Side-chain swaps in a minibinder against a bacterial TerB family protein

The surface covered by the binder was made of two helical stretches and the loop between them, on a bacterial tellurite resistance protein of the TerB family. It mixed nonpolar side chains with polar and charged ones.

Target sequence, possibly one domain of the protein: MKEQAEFYRVGLLLGSVKLADVIAWCDSVIMAEASPDINIIEASVSGSKGINAVADALSQVKGEFDKRALTRRIFRSMFDLVSQDRKQAPKVAGWLYHMATDNDVPNDEAEPEMWCFWDAIDLAVDGIYGDEEKLVDEMLQFLKTHSESVS

Starting binder, 80 residues: SNNEPSSEKGPPIEVYKDGKLLGYIHQTFVTKEDGTGVLLLIEEVFEDVELEEIQPLFEEIVEELKEENPEYKIIKRVKN

All structures and outcomes here came from computation, and none was measured at the bench. In each round, a script made one or more swaps in the current lead, meaning the best design so far, and the variant was compared with it. The starting design served as the first lead, although it could not be placed on the target with confidence.

1. Swapping lysine 9 to valine in the binder's first strand gave a poorer predicted binder. The swap replaced a long, charged side chain with a short, branched one, but neither version had a reliable position on the target, so no contacts could account for the difference. The starting design remained the lead.

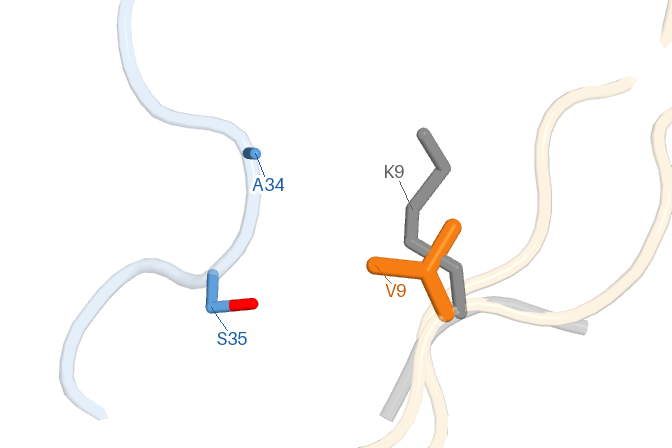
Lysine 9 to valine near target Ala34 and Ser35, with the old binder laid onto the new pose, the old side chain gray, the new one orange and target residues blue. Throughout, dashed lines are the polar contacts of just the one model drawn; the description keeps to bonds found in a majority of the models.

2. Glutamate 8 to glycine, leucine 40 to methionine and isoleucine 42 to asparagine were together predicted to be damaging. The first lay in strand 1 and the others in strand 4. Glycine and asparagine generally favor strands less than the residues they replaced, but the binding arrangement was still uncertain and no single swap could be blamed. All were dropped.

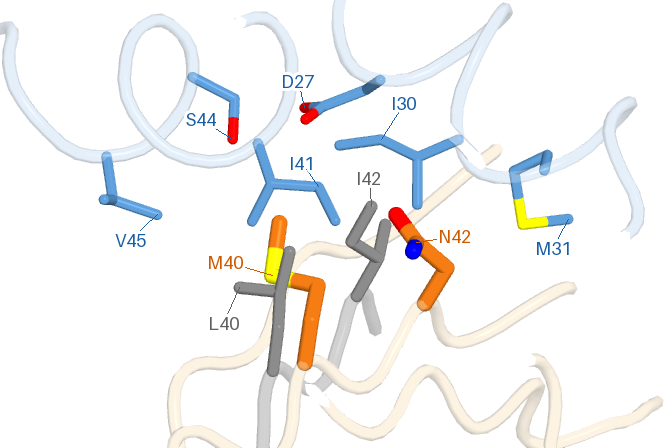
Leucine 40 to methionine and isoleucine 42 to asparagine, with target Asp27, Ile30, Met31, Ile41, Ser44 and Val45.

3. With lysine 32 to leucine, in strand 3, the design became a far better predicted binder. The model now placed it confidently, with Leu32 just grazing target Glu42, Val45 and Lys49. Such light contact hardly explained so large a gain. Removing a positive charge near target Lys49, or steadying the binder's strand, may have contributed. This variant became the current lead.

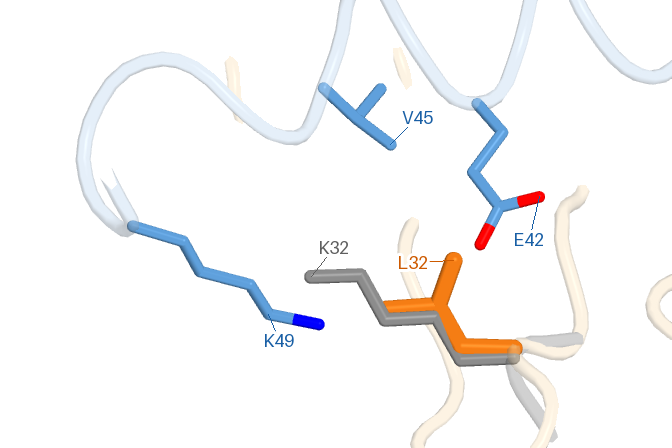
Lysine 32 to leucine beside target Glu42, Val45 and Lys49, with the old binder laid onto the new pose.

4. Asparagine 3 to histidine was predicted to be advantageous. This position lay in a loop near the binder's amino terminus, and neither side chain made lasting contact with the target, so the contacts left the gain unexplained. His3 joined Leu32 in the lead.

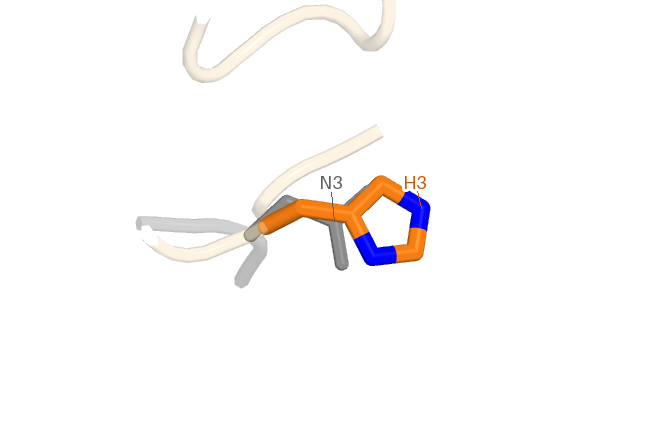
Asparagine 3 to histidine, with no target residue near enough to be drawn.

5. The combination of proline 5 to serine, serine 7 to glutamate and lysine 79 to glutamate produced a far poorer predicted binder. In the loop, Pro5 had rested on target Ile38, whereas Ser5 hydrogen-bonded to target Glu42. In strand 1, Glu7 pressed against target Ile38 and Ile41, which Ser7 had only brushed. In strand 5, Glu79 kept the lysine's contact with target Met31 but lost that with Ser28. Adding negative charge against nonpolar residues and near target Asp27 may have been costly, though the effects could not be separated. The lead was unchanged.

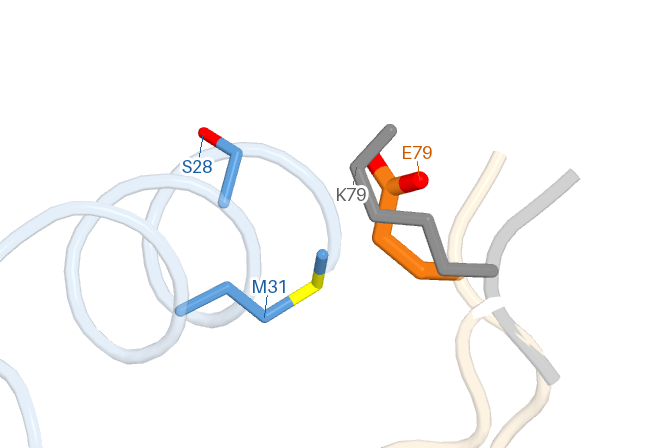
Lysine 79 to glutamate, with target Ser28 and Met31.

6. Glutamate 44 to lysine, in strand 4, was predicted to be severely damaging. Both side chains lay against target Met31, so the contacts did not explain the loss. The charge reversal might have disturbed interactions within the binder, whose neighboring strand carried Arg77 and Lys79. Glu44 stayed.

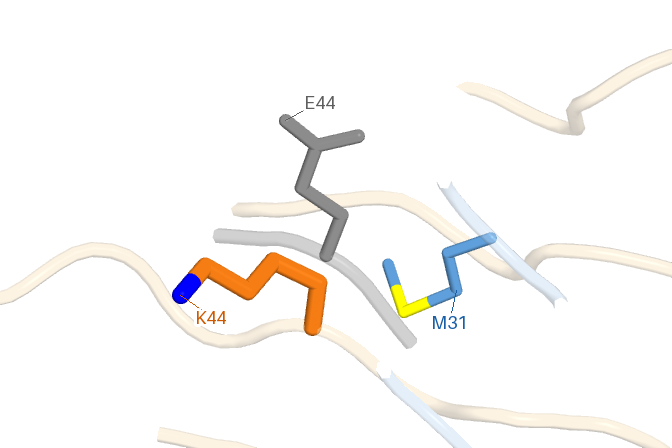
Glutamate 44 to lysine next to target Met31.

7. Threonine 28 to valine, threonine 36 to glutamate and lysine 79 to tyrosine together made a better predicted binder. In strand 3, Val28 met target Ile41 as the threonine had, with a methyl group in place of a hydroxyl. Position 36, in strand 4, had no persistent target contact either way. Lys79 had lain on target Ser28 and Met31, while Tyr79 covered Ala24, Asp27 and Met31 and hydrogen-bonded to Asp27. A ring with a polar tip plausibly suited that mixed patch, but the gain belonged to the set. All three swaps entered the current lead.

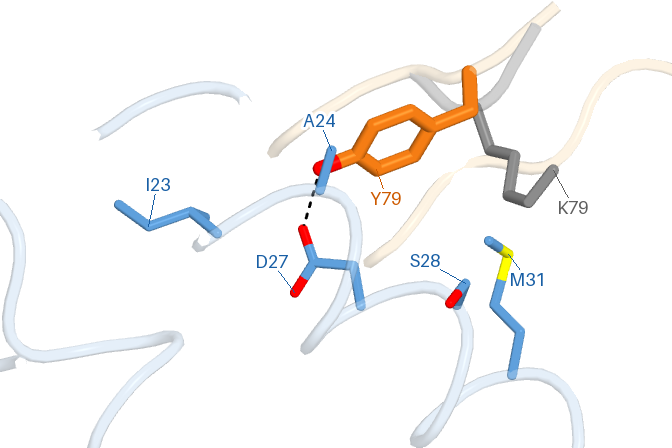
Lysine 79 to tyrosine, with target Ile23, Ala24, Asp27, Ser28 and Met31.

8. A far poorer predicted binder resulted from isoleucine 42 to arginine. From strand 4, binder Ile42 had nestled against target Asp27, Ile30 and Met31. With arginine there, the model no longer settled on a dependable pose. This largely nonpolar spot appeared to need a compact hydrophobic side chain, despite the acid at its edge. The swap was discarded.

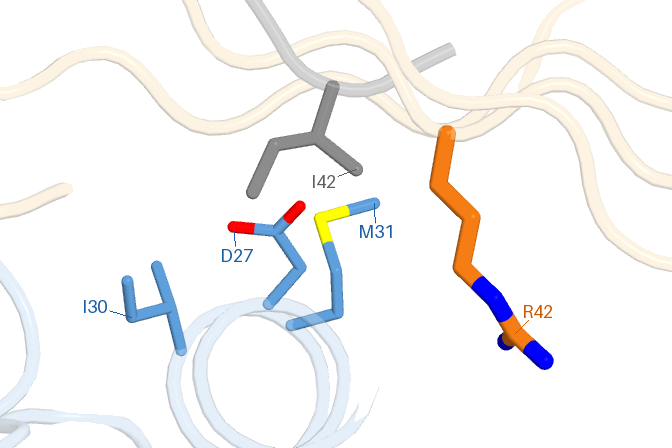
Isoleucine 42 to arginine among target Asp27, Ile30 and Met31.

9. Lysine 9 to leucine was predicted to be tolerated, with essentially no change. Lys9 had hydrogen-bonded to the backbone of target Ile30 and Glu33 and leaned on Pro36, and leucine kept only the Pro36 contact. Elsewhere, binder Ser7 gained packing on target Ile41, while Tyr79 lost it on Met31. The lysine's hydrogen bonds seemed dispensable, perhaps because water could satisfy the same groups. With nothing gained, the lead kept Lys9.

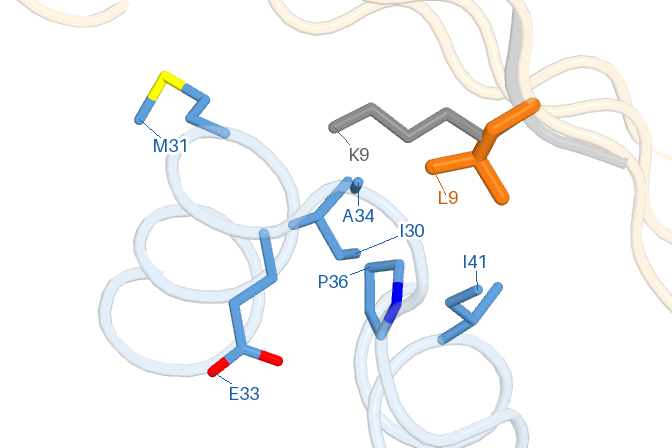
Lysine 9 to leucine, with target Ile30, Met31, Glu33, Ala34, Pro36 and Ile41.

10. Made together, valine 30 to tyrosine, leucine 40 to alanine and lysine 73 to histidine were predicted to be damaging. In strand 3, Val30 had touched target Ile41, while Tyr30 spread across Ile38, Ile41, Glu42 and Val45 and hydrogen-bonded to Glu42. Ala40 scarcely reached target Val45, where leucine had packed, and His73 in strand 5 lost the lysine's faint contact with target Ser48.

Binder Ser7 and Tyr79 picked up contacts with target Ile38 and Ser28, respectively. However, Pro5 left target Ile38, and hydrogen bonds from Arg77 to target Ser44 and from Tyr79 to target Asp27 disappeared. These losses may have outweighed the new ring's reach. None of the swaps was kept.

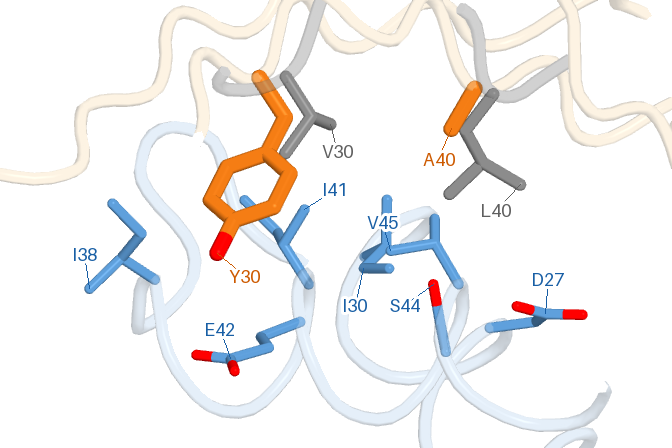
Valine 30 to tyrosine and leucine 40 to alanine, with target Asp27, Ile30, Ile38, Ile41, Glu42, Ser44 and Val45.

11. Leucine 40 to glutamate left the design a poorer predicted binder. Glu40 still lay against target Val45 and added a hydrogen bond to target Ser44, but binder Arg77 lost its own bond to that serine's side chain. The new carboxylate also sat close to target Asp27. Repulsion between the acids probably added to the cost of replacing a well-fitting hydrophobic residue, and Leu40 was retained.

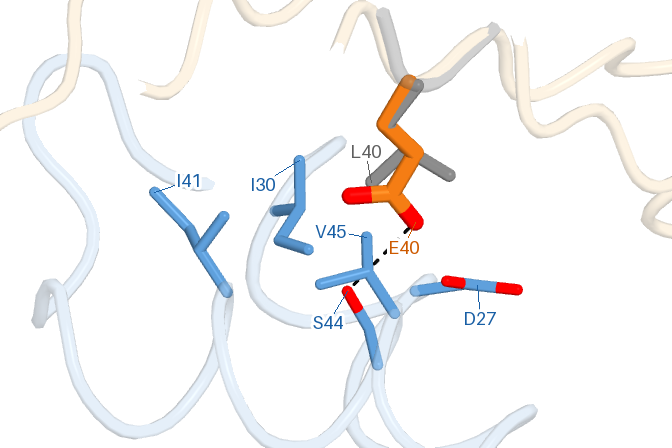
Leucine 40 to glutamate, with target Asp27, Ile30, Ile41, Ser44 and Val45.

12. The design carrying valine 28 to isoleucine was neither a better nor a poorer predicted binder. The longer side chain kept target Ile41 and also reached Ile30. Binder Lys9 gained a hydrogen bond to the backbone of target Met31, while Tyr79 lost its packing on that residue. Either branched hydrophobic residue apparently fitted here, and the lead continued with Val28.

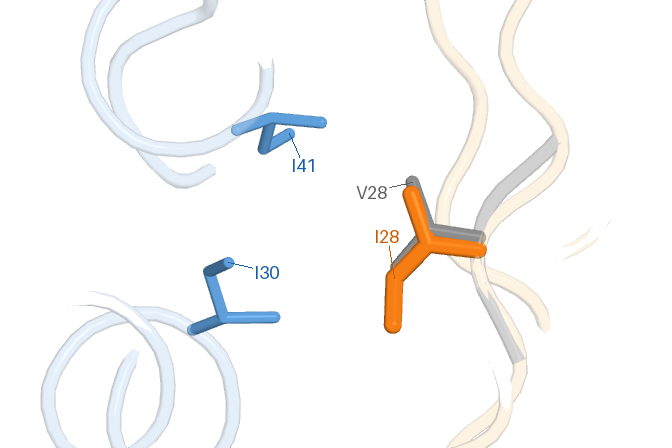
Valine 28 to isoleucine beside target Ile30 and Ile41.

13. Valine 30 to methionine, glutamate 44 to glutamine and arginine 77 to isoleucine were jointly predicted to be highly damaging. Met30 kept the valine's contact with target Ile41, but Gln44 no longer held against target Met31. From strand 5, Arg77 had lain on target Ile23, formed a salt bridge with Asp27 and hydrogen-bonded to both the backbone and side chain of Ser44. Ile77 did none of this.

The binder shifted, and although Lys9 gained a bond to the backbone of target Met31, Val38 and Leu40 came off target Val45 and Ile42 came off target Asp27. Loss of the arginine's network was a likely cause, though it was never tested alone. The lead stood.

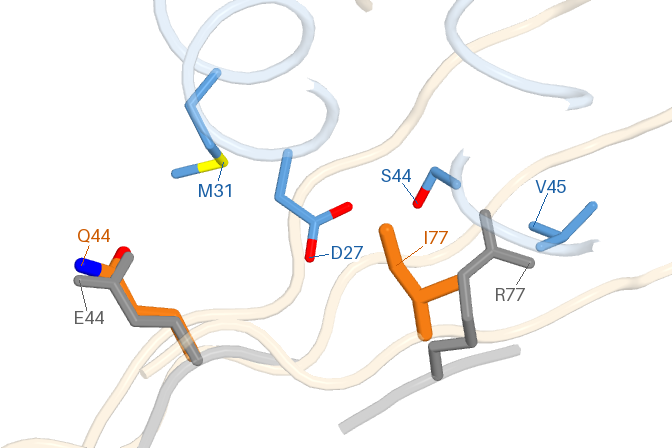
Arginine 77 to isoleucine and glutamate 44 to glutamine, with target Asp27, Met31, Ser44 and Val45 and the old binder laid onto the new pose.

14. Proline 5 to serine, isoleucine 42 to arginine and lysine 73 to tyrosine yielded a much poorer predicted binder. Ser5 again traded packing on target Ile38 for a hydrogen bond to target Glu42, and Tyr73 lost the light touch on target Ser48. This time Arg42 had a defined position, against target Asp27 and Met31, with a salt bridge to Asp27 and a hydrogen bond to Ser44. It missed target Ile30, however, and binder Glu44 lost Met31. In line with round 8, polar bonds seemed a poor substitute for the isoleucine's fit, though the other swaps may have contributed. The set was dropped.

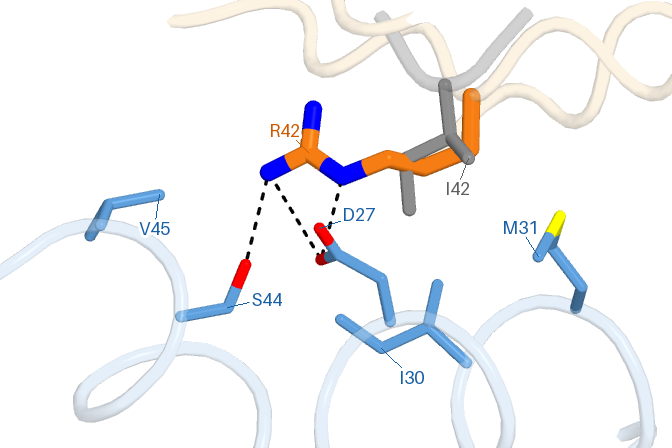
Isoleucine 42 to arginine, with target Asp27, Ile30, Met31, Ser44 and Val45.

15. For tyrosine 79 to arginine, the prediction was that the swap would be tolerated, leaving binding about level. Arg79 covered the same target residues, Ala24, Asp27 and Met31, and replaced the hydrogen bond to Asp27 with a salt bridge. Binder Ser7 also gained packing on target Ile41. Both residues offered a flat group and a hydrogen-bond donor, which may explain their equivalence. Tyr79 remained in the lead.

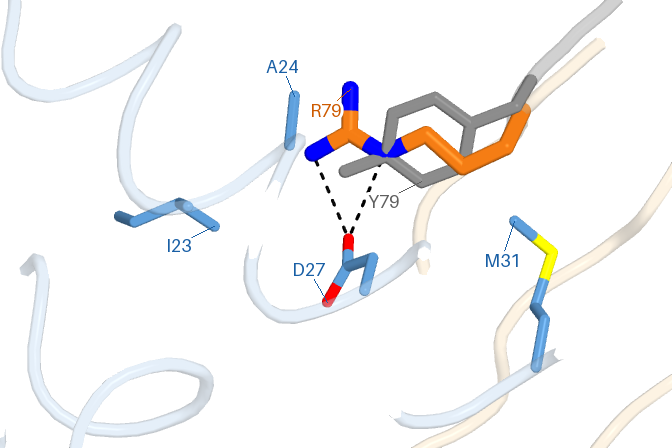
Tyrosine 79 to arginine, with target Ile23, Ala24, Asp27 and Met31.

16. The swap of leucine 40 to phenylalanine was predicted to be damaging. Phe40 still met target Val45, but binder Pro5, Val30 and Val38 lost their packing on target Ile38, Ile41 and Val45, respectively. The bulkier ring may have propped the sheet away from the helix, suggesting that shape mattered here as well as hydrophobicity. Leucine was kept.

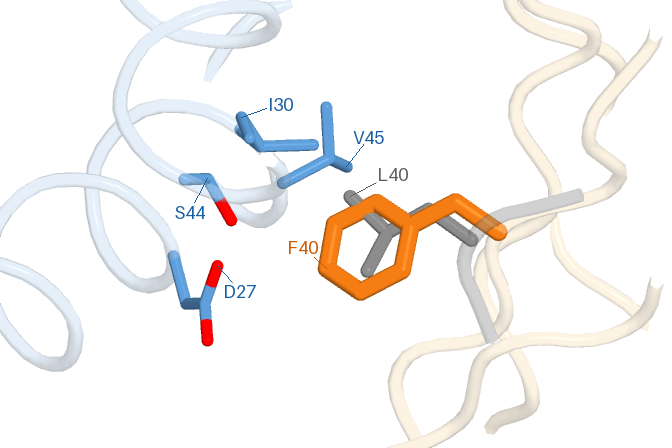
Leucine 40 to phenylalanine, with target Asp27, Ile30, Ser44 and Val45.

17. Tyrosine 79 to leucine made the design a far poorer predicted binder. Leu79 reached only target Met31, giving up Ala24 and Asp27 along with the hydrogen bond. Binder Glu44 also lost target Met31, and Arg77 lost its bond to the side chain of target Ser44. Set beside round 15, this suggested that the position needed both reach and a polar partner for Asp27. The swap was not carried forward.

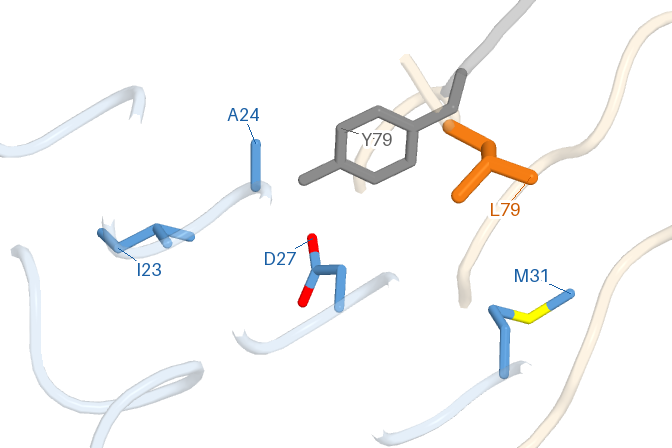
Tyrosine 79 to leucine, with target Ile23, Ala24, Asp27 and Met31.

18. Glutamate 36 to leucine, leucine 40 to glutamine and tyrosine 79 to phenylalanine were predicted to be strongly damaging as a group. Position 36 still had no stable target contact, and Gln40 stayed on target Val45. Phe79 lay on target Asp27, Ser28 and Met31, but lost Ala24 and had no hydroxyl to bond with Asp27. Binder Pro5, Val30 and Val38 lost the same contacts as in round 16. Both the missing hydroxyl and the polar residue at 40 fitted earlier losses, but neither was isolated here. The lead was unchanged.

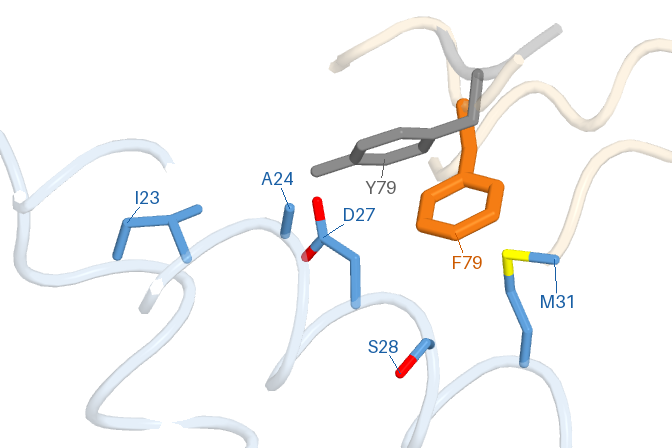
Tyrosine 79 to phenylalanine, with target Ile23, Ala24, Asp27, Ser28 and Met31.

The best design overall was the one from round 7, a far better predicted binder than the start, with a confidently modelled interface. It carried asparagine 3 to histidine, threonine 28 to valine, lysine 32 to leucine, threonine 36 to glutamate and lysine 79 to tyrosine.

Final binder: SNHEPSSEKGPPIEVYKDGKLLGYIHQVFVTLEDGEGVLLLIEEVFEDVELEEIQPLFEEIVEELKEENPEYKIIKRVYN

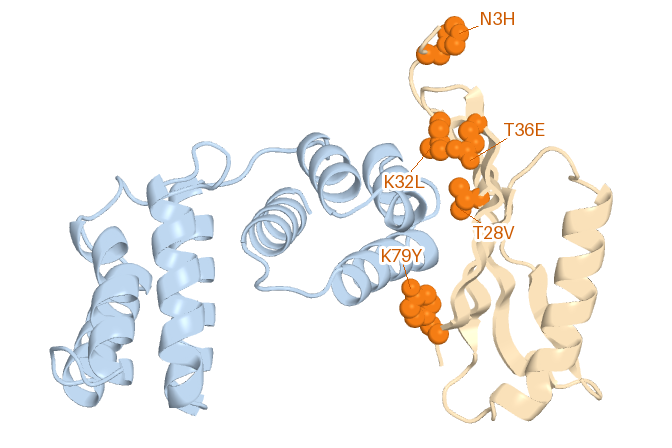
The whole final complex, with the target pale blue, the binder pale orange and side chains that differ from the start as orange spheres.

For this target, the predictions favored a sheet presenting moderately sized hydrophobic side chains to the helices. Binder Ile42 sat on target Ile30 and Met31, while Val28 and Val30 met target Ile41, with isoleucine equally acceptable at 28. Binder Val38, Leu40 and Ile75 gathered on target Val45. At the margins, binder Pro5 rested on target Ile38, and His26 and Glu44 on target Met31. Leu32 brought the decisive predicted gain despite making little contact.

Around target Asp27, the predictions favored long side chains able to donate hydrogen bonds. Binder Arg77 linked that acid to target Ser44, and either tyrosine or arginine at binder position 79 engaged it while covering Ala24 and Met31. Binder position 9 accepted lysine or leucine against target Pro36.

The predictions argued against arginine at binder position 42, lysine at 44, leucine at 79, and an acid or a bulky ring at 40. Every design lacking Pro5 or Arg77 also fared worse, although always with other swaps present. Added hydrogen bonds and salt bridges did not rescue variants that disturbed the modelled packing.